# Design review: a minibinder for Treponema CheW

The target is the CheW protein from Treponema.

Target sequence: MAEDWVEQIRECKIHKEDDASAEPSRTWLLFAINKRLFAVPSDEIKEILKDFEVFPVPFVPPYVKGVLNRYGDPYVVVDPALLLGEEEQNAALFVVLNDASNTCLKITDIQDFYSAPETNVVQFSETAMSDFFDGTLHADGREALVINIKSFFKKVGADFAVQ

Starting binder sequence: GIETLEENDDFILEAEVERRDGKVYITYTLTIYENGDTKVYRDQQVYLDEEVDEDELEQILRDALQSFEALFFFYKLYN

Here is the predicted structure of the unmutated complex.
């Protein structure tokens, strides 16, 4: 009788401690661009598309591959490998962004959806690297560059029509 | 001839279509008005004539305009 009450209290404390120990987590899409690992918060992602046709458009830098048509809506396709000065990807995955810009990232491969507190991101100080990346996410012995989406598309705007 | 695809206070987008040597050449001219400046850009896309009839050509021009309008939103946001 008395030990049953003690066990009920212990179980309540265990559940309460488990709930209270959780820091707010954020989920990240980890993906490859060629051989490098990158991350974008999943709440910045609307969906992932596969095998869409990309139609070239005028007045864009080479890293803007064109537009894909998602059910009647045009989406601008950015190749991050070319933007970063790397070799072009042979890939057909598109990460559609949630920021009302009608844009997507062409990526090589999806690695993981990883949940971690924001403190797992070691932020960059103000350097050349911080122009495009917020920092490094540490995920189970892997390190992924966290892309600053606004900075990527600021470069697109700056390079628009310049040729 | 030259066809105006869109004209407003911010820009003029024009296209000239030429069919020659089994190909369709679409030359786009973009004029941007910004703070008293006028900037003119030109770009060209080439298609096989057999792949582009008049209906497909009209769709290509429409898609180009829609794509440009989306990209111009980025241009305005970040410039």
């Amino acid at each position: 009788m008395a030990e049953d009450w003690v066990e009920q209290i212990r179980e309540c404390k265990i559940h309460k401690e488990d709930d209270a120990s959780a820091e707010p987590s954020r989920t990240w899409l980890l993906f490859a661009i060629n051989k490098r690992l990158f991350a974008v918060p999943s709440d910045e992602i609307k969906e992932i598309l596969k095998d869409f046709e990309v139609f070239p458009v005028p007045f864009v830098p080479p890293y803007v591959k064109g537009v894909l048509n998602r059910y009647g809506d045009p989406y601008v396709v950015v190749d991050p490998a070319l933007l970063l000065g790397e070799e072009e990807q042979n890939a057909a995955l598109f990460v559609v962004l949630n920021d009302a810009s009608n844009t997507c990232l062409k990526i090589t491969d999806i690695q993981d959806f990883y949940s971690a507190p924001e403190t797992n991101v070691v932020q960059f100080s103000e350097t050349a690297m911080s122009d495009f990346f917020d920092g490094t996410l540490h995920a189970d012995g892997r390190e992924a560059l966290v892309i600053n989406i606004k900075s990527f598309f600021k470069k697109v705007g700056a390079d628009f029509a310049v040729q | 001839g030259i066809e105006t695809l869109e004209e407003n206070d911010d820009f003029i987008l024009e296209a000239e279509v030429e069919r020659r040597d089994g190909k369709v050449y679409i030359t786009y001219t973009l004029t941007i008005y910004e703070n008293g400046d006028t900037k003119v850009y030109r770009d060209q896309q080439v298609y096989l004539d057999e792949e582009v009839d008049e209906d497909e050509l009209e769709q290509i021009l429409r898609d180009a305009l829609q794509s440009f309008e989306a990209l111009f939103f980025f241009y305005k946001l970040y410039n």

All structures and binding effects described here are predicted by computation, and none is measured.

## 1. S67T+Y75L

In the starting design, which is the first reference, helix residue S67 lies against target V57 and V67, and binder Y75 against target F160. The mutant is predicted to destabilize the complex and has no reliable pose. Added branching at 67 or loss of the ring at 75 could be responsible.

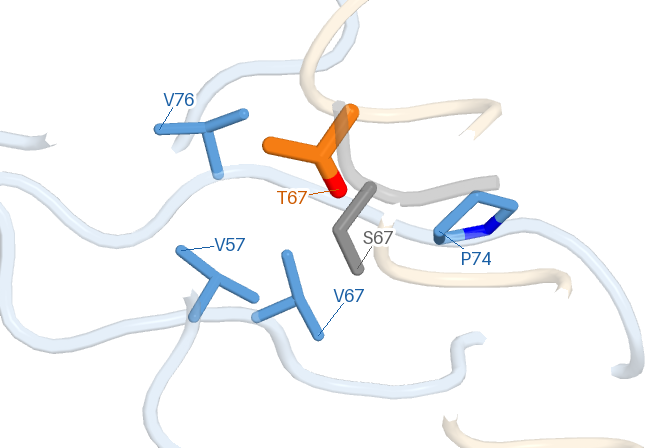
S67T near target V57, V67 and V76, with the old side chain gray, the new one orange and target residues blue. The close-ups each come from a single predicted structure, whose polar contacts are dashed; a bond that most other predictions lack is treated as absent in the text.

## 2. Y75F

This mutation removes only the hydroxyl from binder Y75, which rests on target F160. It is predicted to destabilize the complex, leaving the binder's placement uncertain. A ring alone seems insufficient, although the contacts do not reveal what the hydroxyl contributes.

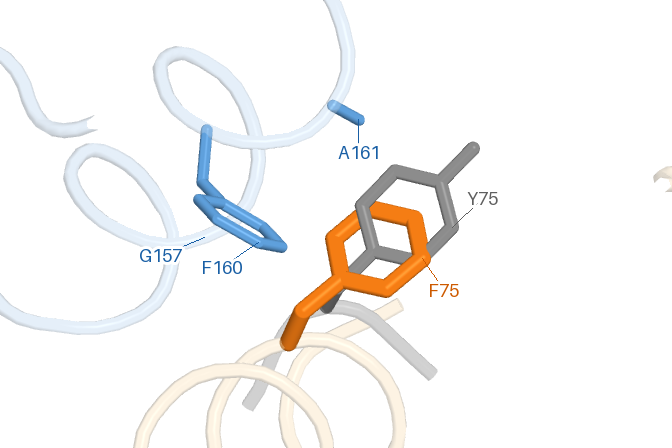
Y75F beside target G157, F160 and A161.

## 3. Y78F+N79Q

At the binder's C-terminus, Y78 contacts target F153 and K154, while N79 hydrogen-bonds to the backbone of target G157. The prediction is a less stable complex, without a dependable pose. The missing hydroxyl may matter, or the longer amide may fit that backbone poorly.

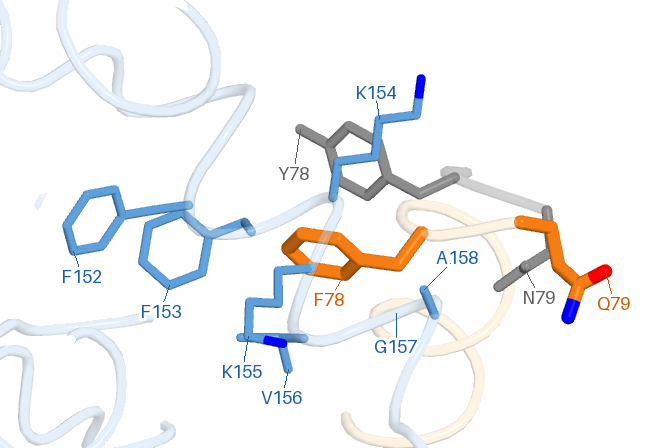
Y78F+N79Q laid onto the reference pose, near target F153, K154 and G157.

## 4. D43V+F72R

D43, on the binder's fourth strand, touches target P58 and F59 and hydrogen-bonds to the F59 backbone. Binder F72 grazes target F160. Together the mutations are predicted to destabilize the complex, and no clear binding mode emerges. Valine cannot form that side-chain bond, and arginine brings charge near a nonpolar residue; either could hurt.

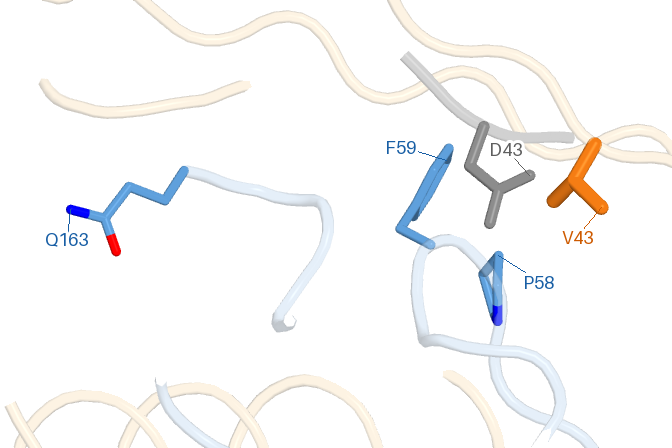
D43V beside target P58, F59 and Q163.

## 5. D63N+S67G

On the binder helix, D63 has no persistent target contact, while S67 meets target V57 and V67. The pair is predicted to stabilize the complex greatly and becomes the reference. N63 now rests on target F55, and G67 only brushes the valines. A neutral amide may suit the aromatic surface better than a charge, and glycine may let the helix settle closer.

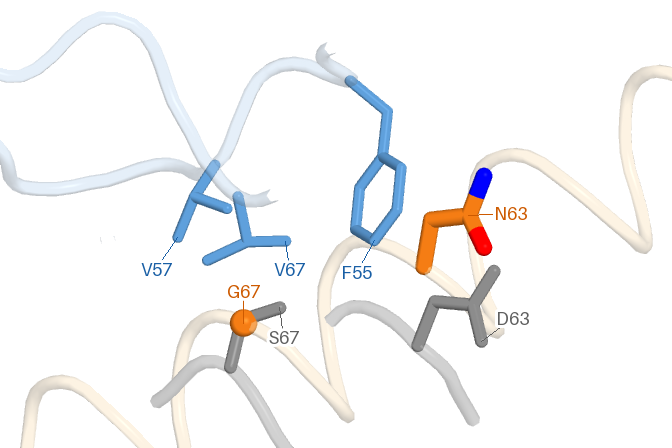
D63N+S67G with target F55, V57 and V67.

## 6. A64Y+L71Q

Binder A64 lightly touches target P56, V57 and P58, while L71 sits among target V57, V60, V64, V76 and F160. Strong destabilization is predicted, and the binder cannot be placed with confidence. Tyrosine may crowd the target loop, and glutamine would probably pay a price for burying its amide among nonpolar groups.

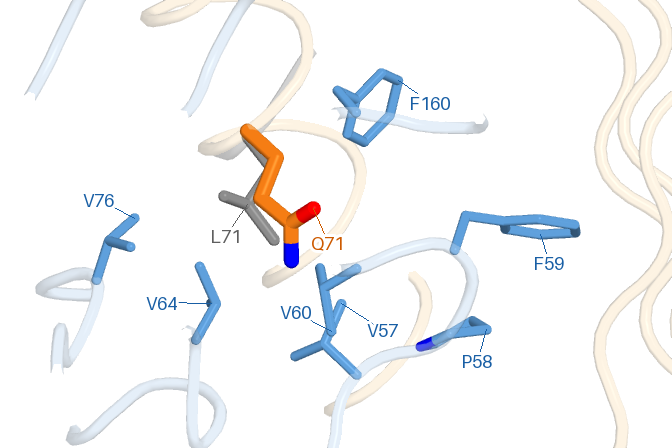
L71Q laid onto the reference pose, among target V57, V60, V64, V76 and F160.

## 7. Q45L+A70I

Binder strand residue Q45 hydrogen-bonds to the backbone of target V57, and helix residue A70 scarcely reaches target V76. This mutant is predicted to stabilize the complex greatly, so both mutations enter the reference.

L45 covers target P56, V57 and P58, and I70 meets target P74, V76 and N102. Binder Q59 gains target F55 and binder N63 gains target V67, while binder L71 and F74 lose target V57 and V76, respectively. Broader nonpolar burial plausibly outweighs the lost hydrogen bond, though neither mutation can be credited alone.

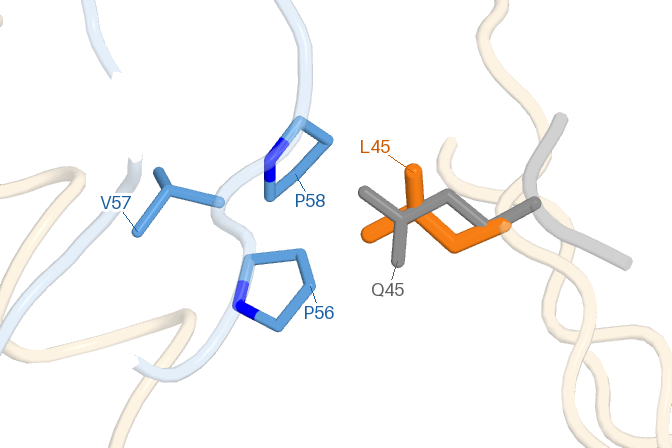
Q45L against target P56, V57 and P58.

## 8. I70W+F72M

Binder I70 contacts target P74, V76 and N102, and F72 skims target F160. Predicted stability is about the same, and the reference stays. W70 reaches target V64, V76, V78 and V156 and hydrogen-bonds to T103, while M72 settles on target F160. Other shifts, including binder Q59 and N63 leaving target F55, may cancel these gains.

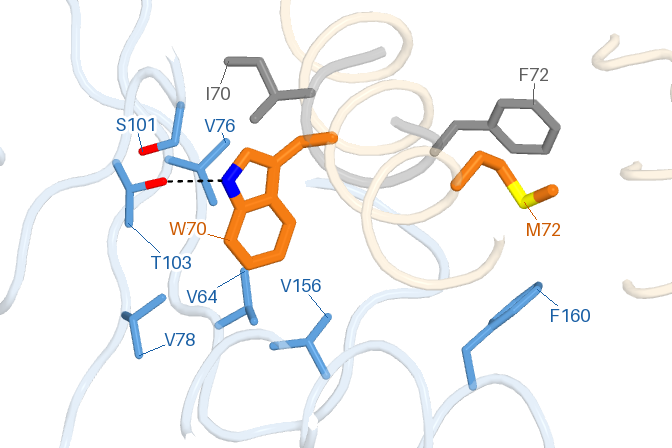
I70W+F72M with target V64, V76, V78, T103, V156 and F160.

## 9. N63D+G67S

This pair restores two starting residues, replacing N63, which touches target F55 and V67, and G67, which grazes target V57, V67 and V76. The reversal is predicted to destabilize the complex. D63 keeps only target V67, S67 presses on target V57, and binder Q59 loses target F55. This supports the idea that asparagine and glycine together help the helix engage F55.

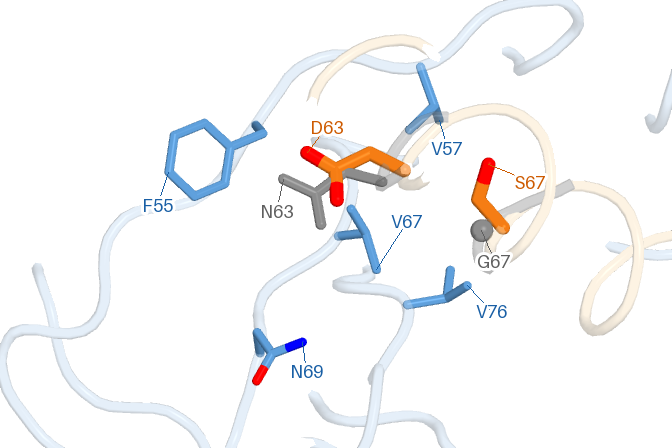
N63D+G67S near target F55, V57, V67 and V76.

## 10. G67A+L71H

Binder G67 lightly contacts target V57, V67 and V76, while L71 nestles against target V64, V76 and F160. The mutations are predicted to destabilize the complex severely. A67 meets target V57, and H71 contacts target V60, V156 and F160, hydrogen-bonding to the V156 backbone. That bond may not repay the burial of a polar ring, although the methyl at 67 could also contribute.

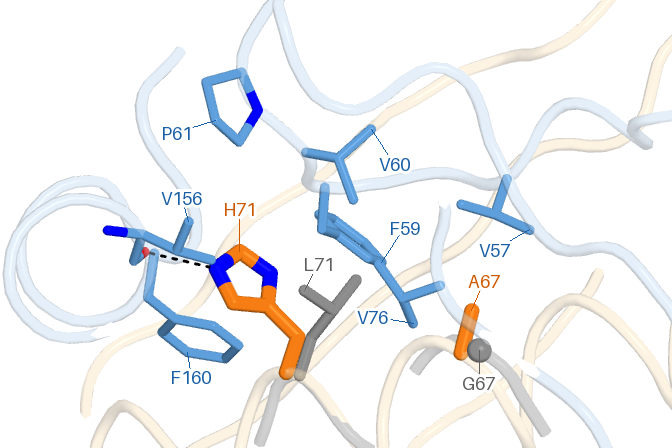
G67A+L71H with target V57, V60, V156 and F160.

## 11. F72Q

Binder F72 makes only glancing contact with target F160. Glutamine here is predicted to destabilize the complex greatly. Q72 itself lies against F160, but contacts shift elsewhere: binder L30 trades target F160 for V162, and binder N63 and L71 lose target V67 and V64, respectively. The phenylalanine may therefore help position the rest of the binding face.

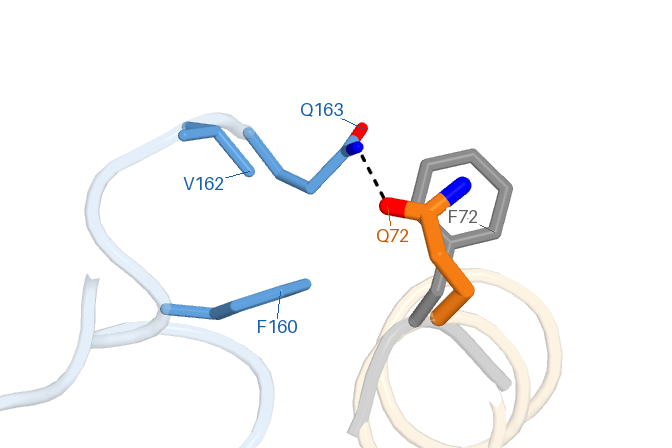
F72Q near target F160, V162 and Q163.

## 12. L71F

An aromatic ring replaces binder L71, which touches target V64, V76 and F160. The complex is predicted to be less stable. F71 keeps target F160 but exchanges V64 and V76 for V60, P61 and V156. Both side chains are nonpolar, so this pocket appears sensitive to shape.

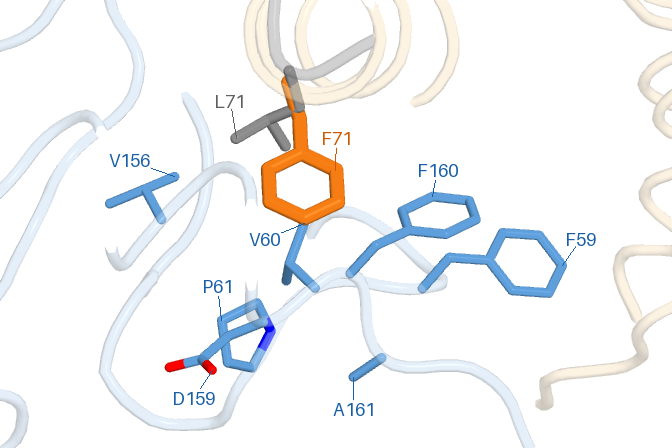
L71F among target V60, P61, V156 and F160.

## 13. Y28R+Y75S

Y28, on the binder's third strand, lies against target P58 and F59, and binder Y75 against target F160. Replacing both is predicted to destabilize the complex sharply, with no trustworthy pose. Lost aromatic packing is a likely cause, but the two sites cannot be weighed separately.

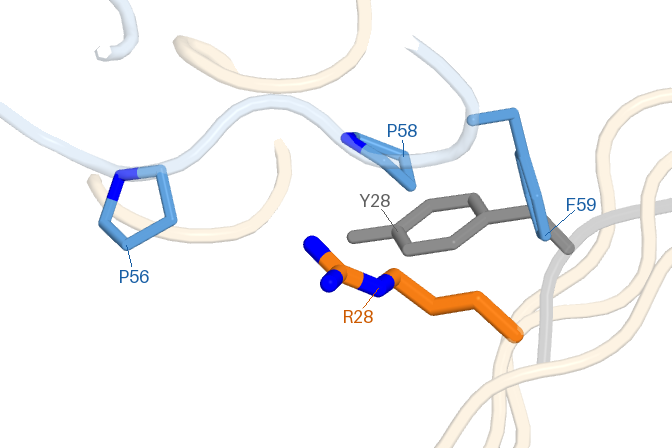
Y28R beside target P56, P58 and F59.

## 14. F68Y

This mutation adds a hydroxyl to binder F68, a helix residue resting on target F160. A large destabilization is predicted. Y68 still touches F160, so the contacts do not explain the result. One possibility is that the hydroxyl is buried without a hydrogen-bond partner.

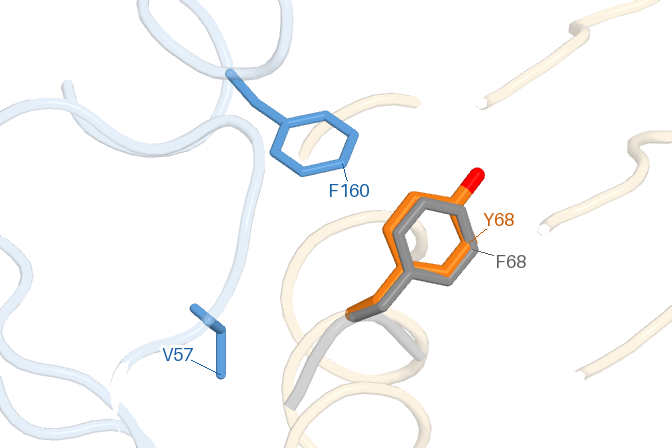
F68Y with target V57 and F160.

## 15. R42T

Binder R42, on the fourth strand, only brushes target F59. Threonine leaves predicted stability essentially unchanged and is not kept. T42 makes the same faint contact, suggesting that this position contributes little to the interface.

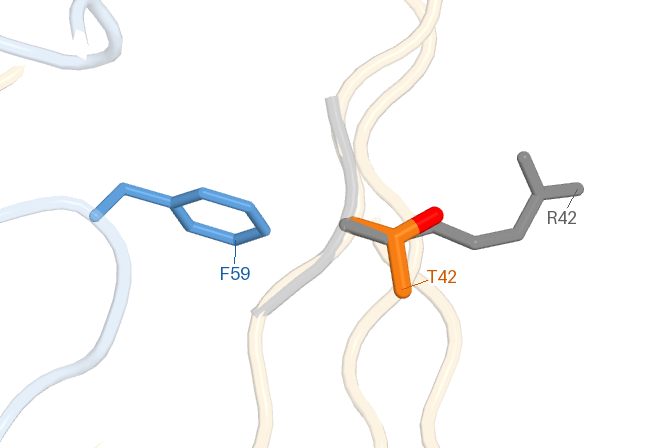
R42T near target F59.

## 16. Y41W

On the same strand, binder Y41 contacts target F59, A161 and Q163. The mutant is predicted to be about as stable in complex as the reference, which is retained. W41 keeps target F59 and A161 and hydrogen-bonds to the A161 backbone, while binder Q66 gains a hydrogen bond to target N69. These bonds may merely replace ones made with water.

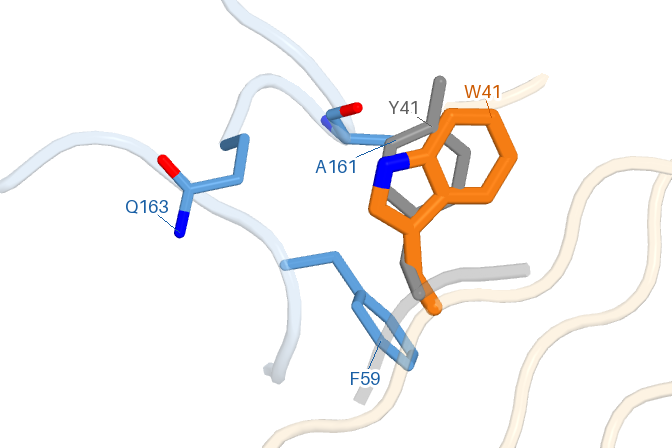
Y41W beside target F59, A161 and Q163.

## 17. L30N+G67A

Binder strand residue L30 bridges target F59 and F160, while G67 skims target V57, V67 and V76. The predicted effect is neutral, and neither mutation is adopted. N30 retains only target F59, and A67 meets target V57. New contacts from binder A64 and F68 to target P58 and F59, respectively, may compensate. Alanine's tolerance here hints that histidine was the larger problem in G67A+L71H.

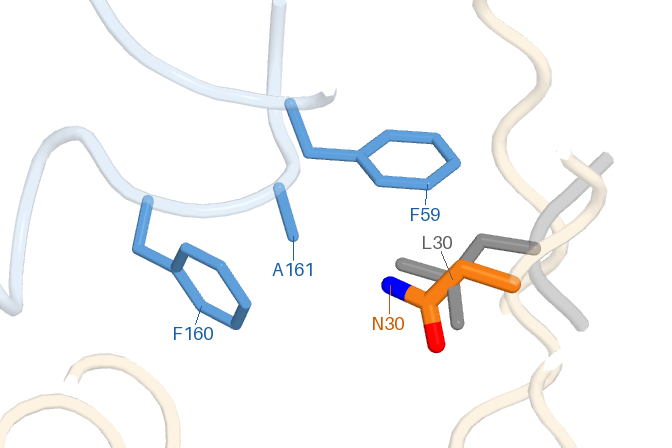
L30N with target F59, F160 and A161.

## 18. F74L

Binder helix residue F74 lies against target S101, T103 and F153. Leucine is predicted to stabilize the complex and is carried forward. L74 contacts target F153 and V156, while binder I70 gains target Y75 and binder L71 loses target V64. The smaller side chain probably fits the nonpolar face of the target helix without pressing on the polar residues nearby.

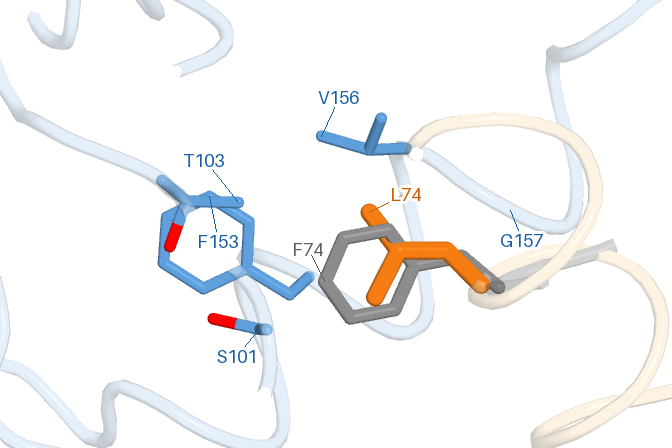
F74L among target S101, T103, F153 and V156.

## The final design

The best design carries Q45L+D63N+S67G+A70I+F74L. It has a confidently modelled interface and is predicted to form a far more stable complex than the starting binder.

Final binder sequence: GIETLEENDDFILEAEVERRDGKVYITYTLTIYENGDTKVYRDQLVYLDEEVDEDELEQILRNALQGFEILFFLYKLYN

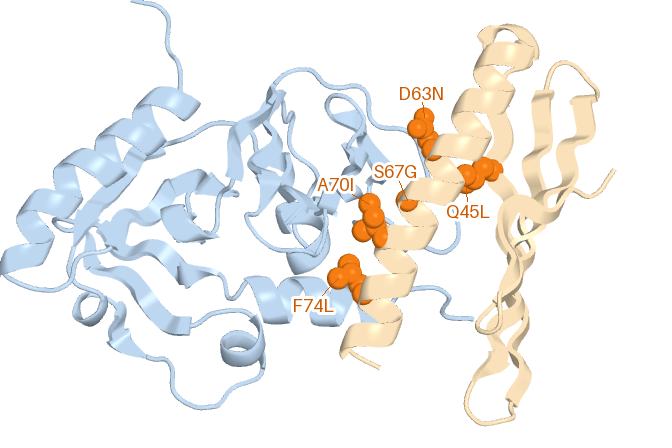
The final complex, with the target pale blue, the binder pale orange and side chains that differ from the start as orange spheres.

## What CheW wants from a binder

The predictions favor a largely nonpolar face built from both sheet and helix. On the binder's sheet, Y28, Y41, D43 and L45 cover the target loop from P56 to F59, combining aromatic and aliphatic packing with a backbone hydrogen bond from D43. Position 41 also accepts tryptophan, and 42 accepts threonine.

Along the binder helix, the favored arrangement is a neutral amide at 63 beside target F55, glycine at 67 facing target V57 and V67, and a sizeable hydrophobic residue at 70 over target V76. These preferences, like leucine at 45, come from paired mutations. Leucine is the best residue tried at both 71, in the pocket formed by target V60, V76 and F160, and 74, against target F153 and V156. Target F160 is best served by binder phenylalanines at 68 and 72 and tyrosine at 75, with binder Y78 and N79 retained along the target helix.

The predictions argue against polar substitutions at binder 68, 71 and 72, a ring at 71, and aspartate at 63 paired with serine at 67. New hydrogen bonds are no guarantee of improvement: the predicted gains accompany nonpolar packing that fits the target's shape.